Minibinder design against a DUF2345 domain

An exposed methionine, offering a flexible, greasy side chain from a β-strand, marks this site on a DUF2345 domain-containing protein from Rhodospirillales. All structures and binding effects described here come from computation, not from experiment.

Target sequence: MSSLKAKSSARSGSAGPAPPAAAEIVIGTIAMMNEAGEVFVDHDFNPAGGPVRAELTAAIDAAAIGRRAALTFLGGDPMRPVVIGLLREAPTTEASPAVVVQRDEERLVLSARQEIVLQCGKASITLTRAGKVLVRGAYVSLRSSGMQRITGASVHIN

Starting binder, 71 residues: NREEEVDVDAGDPPDEVVARLLEILKRADAVRVRVRAASGMPWEMKFPKSDSRRRIERTYNFLIRLLEENQ

Predicted starting complex, target first:
């Protein structure tokens, strides 16, 4: 068992048969995480000299680091936070994802700065910033009930 | 928002790491730090540009002490 300086001040098990206070939700921040999924948070009521280990209601990944989180506390103990959820990022016009999805009443638009890839196993459709459209598959079928039109400066078949 | 990512070794001098993070934050809006320990699993943390030097030092040094005590 490794020793941590902070463990000497653990505050588990507040007394009391008293009923828990009404649950309060405190907004904190996911401060750090290890690869095993242990999560440390910070919040305004944290008496420790650094982030505190939190319990999680569900797995979260490293993308959550730096995000705000809804916290509650086991037995009201600020050293025993539980992450019950991540606050949704404000819907800004973005800090943009690598893919932007826009949908309106009649249209779905997918955008990315460099490349879009639709892939399933050996099949893919790739769009690149340079204007390439690549369609690959072990079997490719193109069918139209109307005209099928293929034009270009050159066309290579086989 | 521009976010930069940096890998550091837990054995690197903490003051040099903090200085490096502050330099990155002059040109980026946040820095994500992956910290590799000599034995044990890596950790990850993130600092926004708005964090003060003192806050960055405190949080980073806390992780380093945690790793030293668990190794």
């Amino acid at each position: 068992m490794s020793s941590l300086k902070a463990k000497s001040s653990a505050r588990s098990g507040s007394a009391g048969p008293a009923p828990p206070a009404a649950a309060e939700i405190v907004i904190g921040t996911i401060a750090m995480m290890n690869e095993a999924g242990e999560v440390f948070v910070d919040h305004d009521f944290n008496p420790a000299g650094g982030p505190v280990r939190a319990e999680l209601t569900a797995a979260i990944d490293a993308a959550a680091i730096g995000r705000r989180a809804a916290l509650t506390f086991l037995g009201g103990d600020p050293m025993r936070p539980v992450v019950i959820g991540l606050l949704r990022e404000a819907p800004t016009t973005e800090a943009s994802p690598a893919v932007v999805v826009q949908r309106d009443e009649e249209r779905l638009v997918l955008s990315a700065r460099q490349e879009i890839v639709l892939q399933c196993g050996k099949a893919s459709i790739t769009l690149t910033r340079a204007g390439k459209v690549l369609v690959r598959g072990a079997y490719v079928s193109l069918r139209s009930s109307g005209m099928q039109r293929i034009t270009g400066a050159s066309v290579h078949i086989n | 928002n521009r976010e930069e990512e940096v890998d550091v070794d837990a054995g690197d001098p903490p003051d040099e790491v903090v200085a490096r993070l502050l330099e990155i934050l002059k040109r980026a809006d946040a820095v994500r730090v992956r910290v590799r320990a000599a034995s044990g699993m890596p950790w990850e943390m993130k600092f926004p540009k708005s964090d003060s030097r003192r806050r960055i030092e405190r949080t980073y040094n806390f992780l380093i002490r945690l790793l030293e005590e668990n190794q």

That methionine is target Met32. At the start, the binder's third strand pairs with target Met33 and Glu35, while its second helix covers target Met32, Phe40 and Pro51. Each variant is made from, and compared with, the best design so far: the incumbent.

1. What does Glu44→Trp do? Binder Glu44 makes a backbone hydrogen bond with target Met33 and rests against Ile65. Prediction: The change is computed to be highly unfavorable. No reliable bound arrangement emerges, perhaps because the indole is too bulky beside the paired strands.

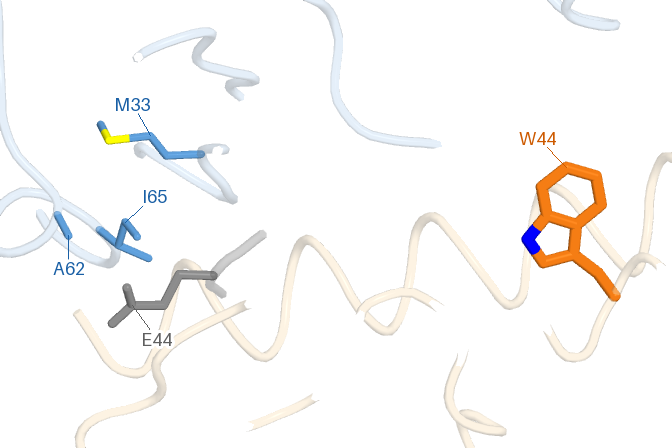
Glu44→Trp, laid onto the earlier design's pose near target Met33, Ala62 and Ile65, with the old side chain gray, the new one orange and target residues blue. Dashes in these pictures mark polar contacts in a single prediction; the text counts only contacts that most of the models share.

2. How does Arg58→Glu + Leu66→Gln fare? In the binder's second helix, Arg58 grazes target Gly49 and Leu66 lies against target Phe40. Prediction: The variant badly underperforms in silico. Its placement becomes uncertain. A polar amide may suit Phe40 poorly, but the charge reversal could also be responsible.

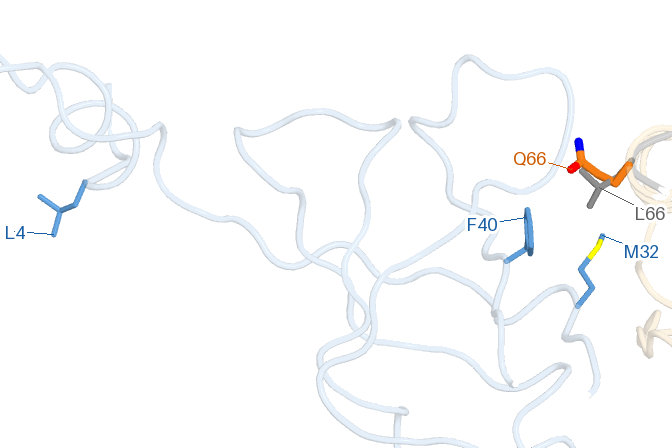
Leu66→Gln with target Leu4, Met32 and Phe40.

3. What follows from Pro42→Val + Pro48→Arg? Binder Pro42 touches target Glu35 and pairs with its backbone, while Pro48 has no lasting target contact. Prediction: Together they are predicted to boost binding, and the variant becomes the incumbent. Val42 adds another hydrogen bond to Glu35, plausibly through the backbone NH that proline lacks, and Arg48 bonds to target Gly66's backbone. These gains apparently outweigh losing binder Arg34's salt bridge to Glu35 and some packing on target Met32 and Met33.

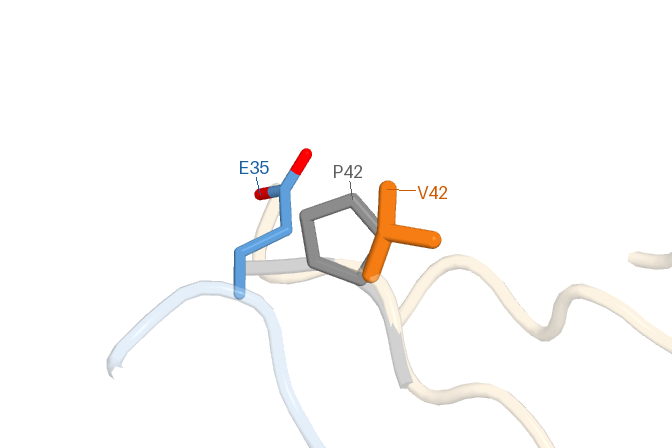
Pro42→Val with target Glu35.

4. What about Met41→Asn + Phe62→Leu? Binder Met41 lies on target Asn34 and Glu35, and Phe62 covers target Gly49, Gly50 and Pro51. Prediction: The pair is predicted to destabilize the complex severely. Asn41 makes no steady contact, Leu62 reaches only Pro51, and Val42 loses its added hydrogen bond. Binder Thr59 gains contact with Pro51, but both shortened side chains cover less surface, a likely cost.

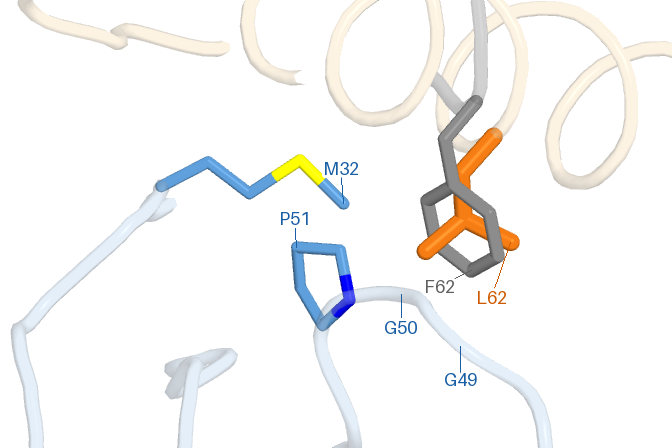
Phe62→Leu with target Met32, Gly49, Gly50 and Pro51.

5. Does Val42→Ile matter? Binder Val42 touches target Glu35 and hydrogen-bonds to it through its backbone. Prediction: Computed binding is essentially unchanged, so valine stays. Isoleucine makes the same contacts, suggesting that backbone chemistry matters more here than an extra carbon.

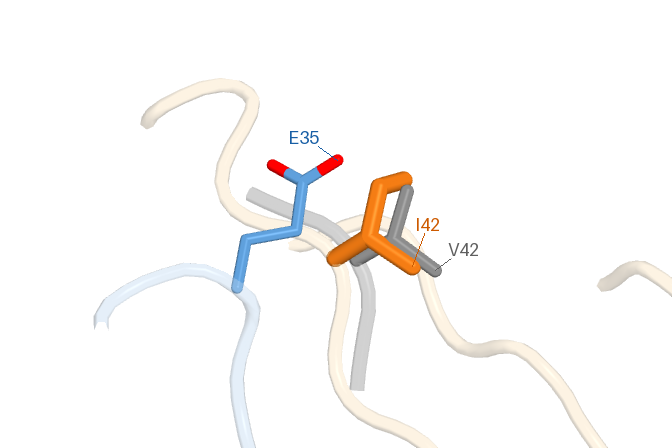
Val42→Ile with target Glu35.

6. How does Glu44→Leu compare? Binder Glu44 still pairs with target Met33 and touches Ile65. Prediction: Leucine outperforms glutamate in silico and joins Val42 and Arg48 in the new incumbent. It keeps the backbone bond and nestles against target Met33, Ala62 and Ile65, while binder Lys46 gains contact with target Gly66. This nonpolar patch probably prefers a medium-sized hydrocarbon to a carboxylate.

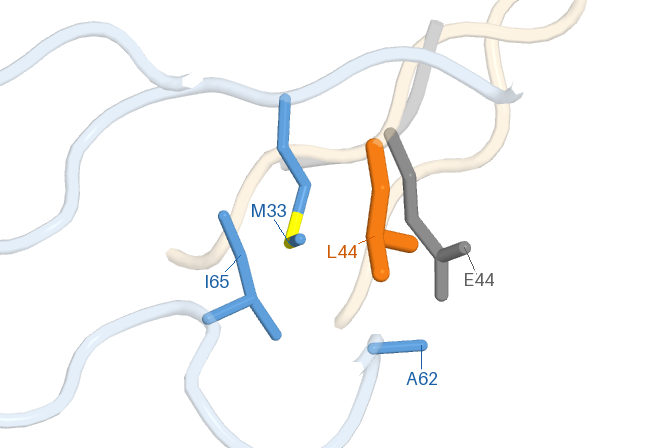
Glu44→Leu with target Met33, Ala62 and Ile65.

7. What comes of Met41→Pro + Leu44→Arg? Binder Met41 now spans target Asn34, Glu35 and Ala36, and Leu44 sits on the Met33, Ala62 and Ile65 patch. Prediction: This combination is predicted to diminish binding. Pro41 touches only Asn34, and Arg44 keeps the backbone bond but packs only against Ile65. Other contacts shift both ways, and reduced coverage at either position could explain the result.

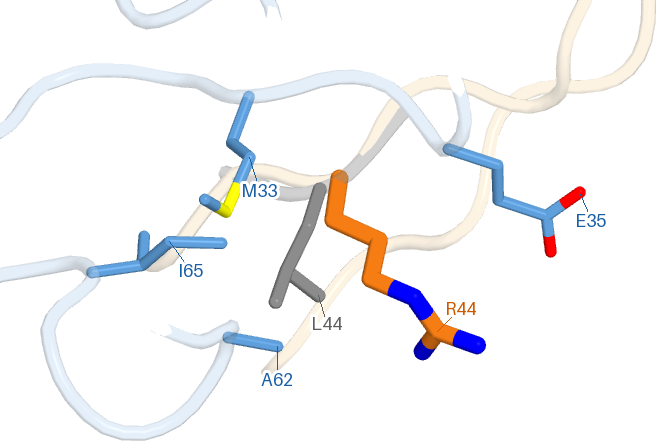
Leu44→Arg with target Met33, Glu35, Ala62 and Ile65.

8. What happens with Val42→Pro? Binder Val42 holds target Glu35 through backbone hydrogen bonds and packing. Prediction: Restoring proline is computed to be unfavorable. It still touches Glu35, but the hydrogen bonds disappear and binder Leu44 leaves target Ile65. This single change supports the value of a free backbone NH here.

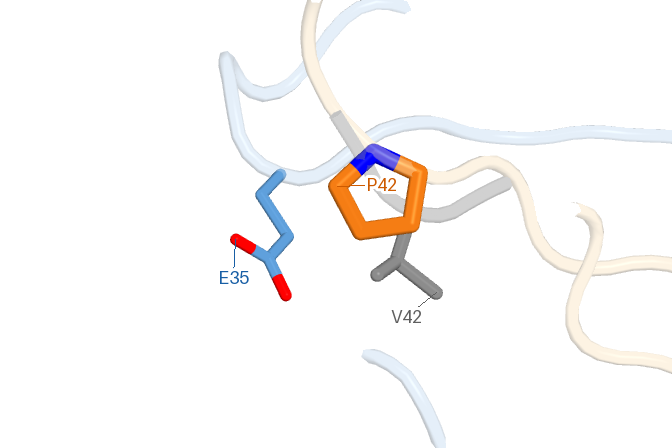
Val42→Pro with target Glu35.

9. What is the effect of Leu63→Val? From the binder's helix, Leu63 presses on target Met32. Prediction: A large drop in binding is predicted. Val63 still touches Met32, though binder Leu44 loses target Ala62. The contacts hardly explain so large an effect; valine's shorter reach and weaker helix preference may contribute.

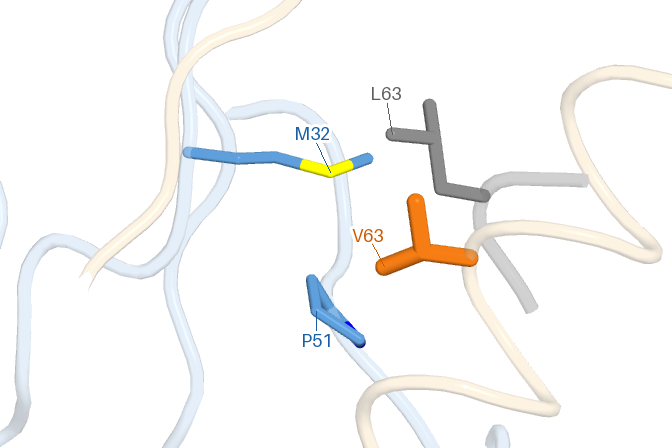
Leu63→Val with target Met32 and Pro51.

10. How does Arg48→Phe perform? Binder Arg48 donates a hydrogen bond to the backbone of target Gly66. Prediction: Phenylalanine underperforms arginine in silico. The ring rests on Gly66 but cannot make that bond, suggesting that this spot rewards a donor more than nonpolar contact.

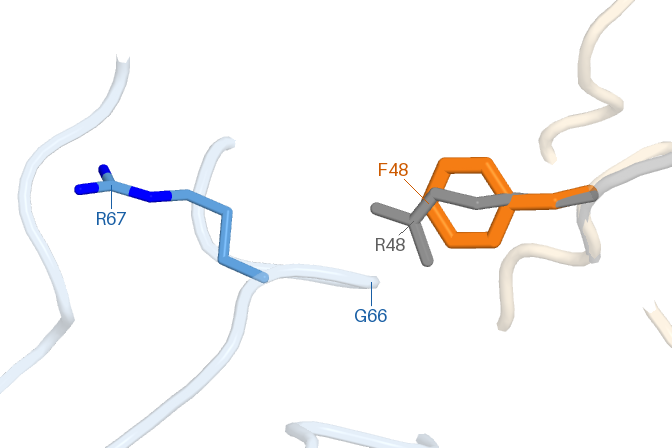
Arg48→Phe with target Gly66 and Arg67.

11. Where does Arg32→Phe + Leu44→Pro lead? Binder Arg32 brushes target Ala62 and Ile65, while Leu44 packs on both and pairs with target Met33. Prediction: These changes are computed to be very unfavorable, leaving no dependable docked structure. Proline probably disrupts strand pairing, although Phe32 may share the blame.

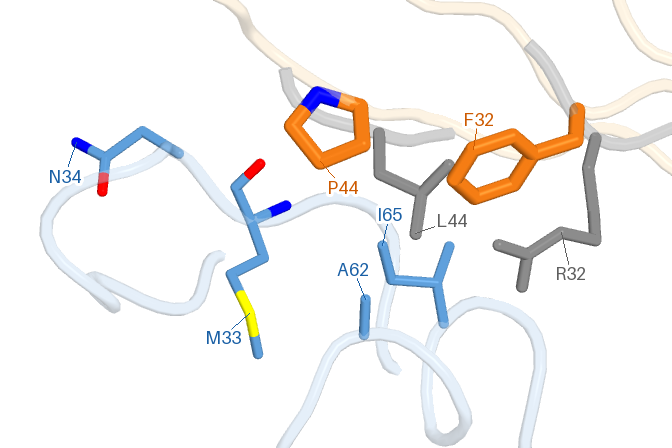
Leu44→Pro and Arg32→Phe with target Met33, Asn34, Ala62 and Ile65.

12. What does Leu44→Asn + Phe62→Glu bring? Binder Leu44 covers the patch around target Ala62, and binder Phe62 covers the target loop from Gly49 to Pro51. Prediction: The variant is predicted to destabilize the complex. Asn44 retains the backbone bond but packs only on Ile65, and Glu62 misses Gly49. New hydrogen bonds from binder Arg58 to the backbone of target Ala48 and Gly49 seemingly cannot repay the lost nonpolar packing.

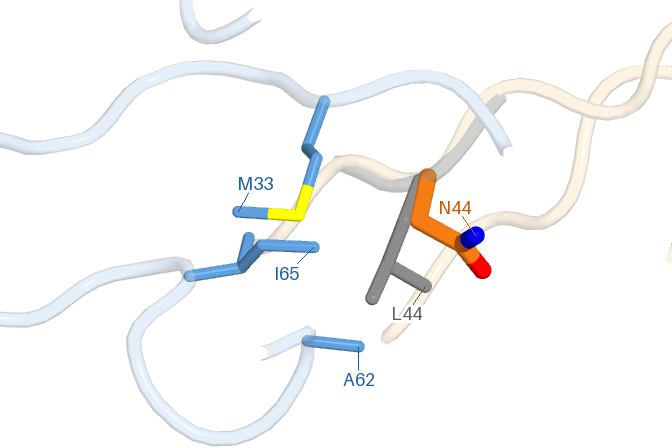
Leu44→Asn with target Met33, Ala62 and Ile65.

13. And Leu44→Arg + Leu63→Met? Binder Leu44 contacts target Met33, Ala62 and Ile65, and Leu63 meets target Met32. Prediction: In silico, the pair underperforms by a wide margin. Arg44 again packs only on Ile65, binder Lys46 loses target Gly66, and Met63 keeps touching Met32. Arginine likely fits poorly, but methionine's share cannot be separated.

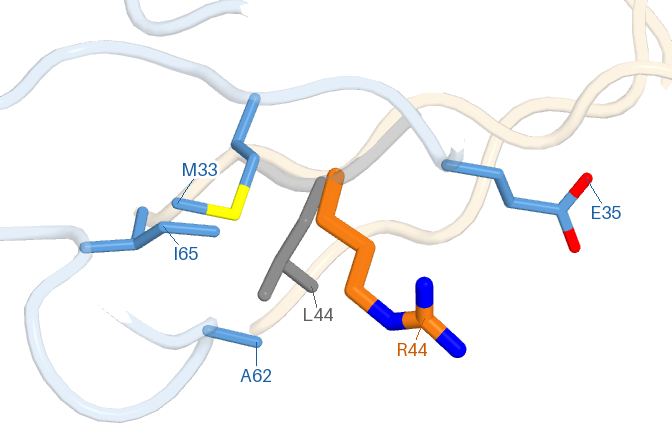
Leu44→Arg with target Met33, Glu35, Ala62 and Ile65.

14. What does Gly40→Ala do? Binder Gly40, early in the third strand, only skims target Glu35. Prediction: The added methyl is predicted to diminish binding sharply. No convincing complex is modelled. So faint a contact cannot explain this; the binder may need a backbone shape that only glycine adopts easily.

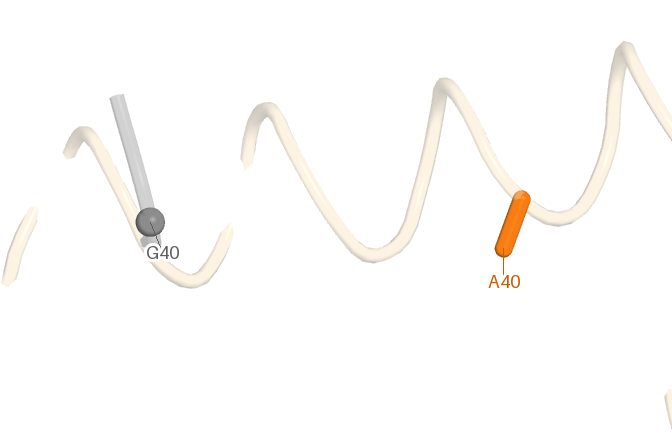
Gly40→Ala laid onto the earlier design's pose, with no target residue close enough to draw.

15. How does Arg32→Asn turn out? Binder Arg32, on the second strand, lightly touches target Ala62 and Ile65. Prediction: The change is computed to be unfavorable. Asn32 has no persistent target contact, and binder Leu44 and Lys46 lose target Ala62 and Gly66, respectively. The long arginine may help position the neighboring strand.

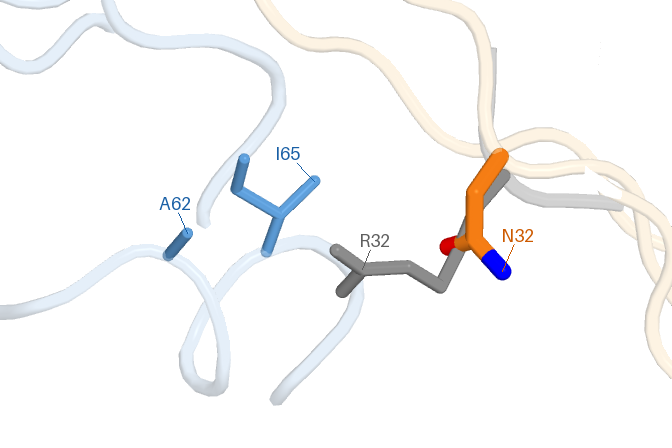
Arg32→Asn with target Ala62 and Ile65.

16. What results from Leu44→Ile + Thr59→Ile? Binder Leu44 lies across target Met33, Ala62 and Ile65, while Thr59 just reaches target Met32 and Pro51. Prediction: Binding is predicted to diminish. Ile59 settles on Pro51 and binder Arg58 forms a salt bridge with target Asp42, but Ile44 packs only on Ile65, and contacts with target Gly49 and Gly66 vanish. Leucine's shape may matter, though neither change is isolated.

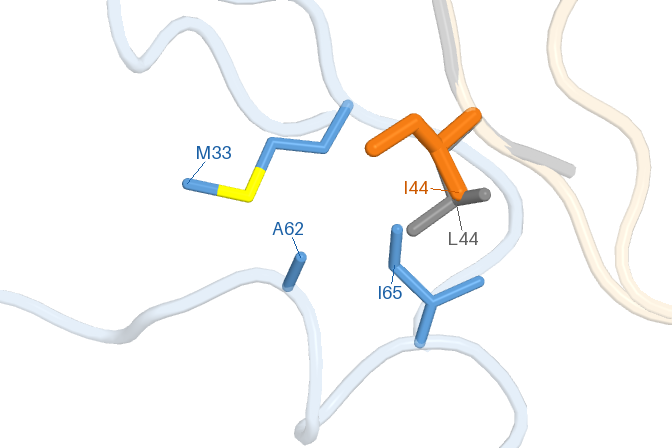
Leu44→Ile with target Met33, Ala62 and Ile65.

The best design overall is variant 6, carrying Pro42→Val + Glu44→Leu + Pro48→Arg. It far outperforms the starting binder in silico, with a confidently modelled interface.

Final binder: NREEEVDVDAGDPPDEVVARLLEILKRADAVRVRVRAASGMVWLMKFRKSDSRRRIERTYNFLIRLLEENQ

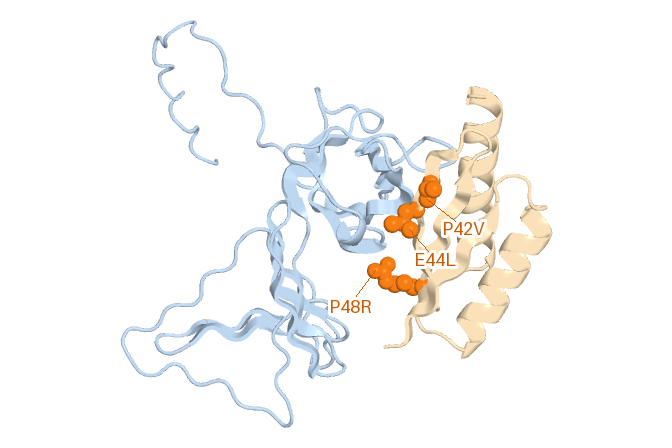
The final complex, with the target pale blue, the binder pale orange and side chains that differ from the start as orange spheres.

For this target, the predictions favor a binder strand paired with target Met33 and Glu35. They favor valine or isoleucine at binder position 42, leucine at 44 for the Met33, Ala62 and Ile65 patch, and a donor such as arginine at 48 for the Gly66 backbone.

Around that strand, the models favor broad nonpolar coverage. Binder Trp43, Met45 and Leu63 surround target Met32; Trp43 and Leu66 cover target Phe40; Met41 lies along target Asn34 to Ala36; and Phe62 covers target Gly49 to Pro51. Binder Lys46 rests on target Ile65 and Gly66, and Arg55 forms a salt bridge with target Asp42. Of these binder positions, only 63 is changed alone, so support for the others is less direct.

The predictions also favor keeping binder Gly40 and Arg32, despite their faint contacts. They argue against proline in the pairing positions, tryptophan or polar side chains at 44, and shortening Leu63.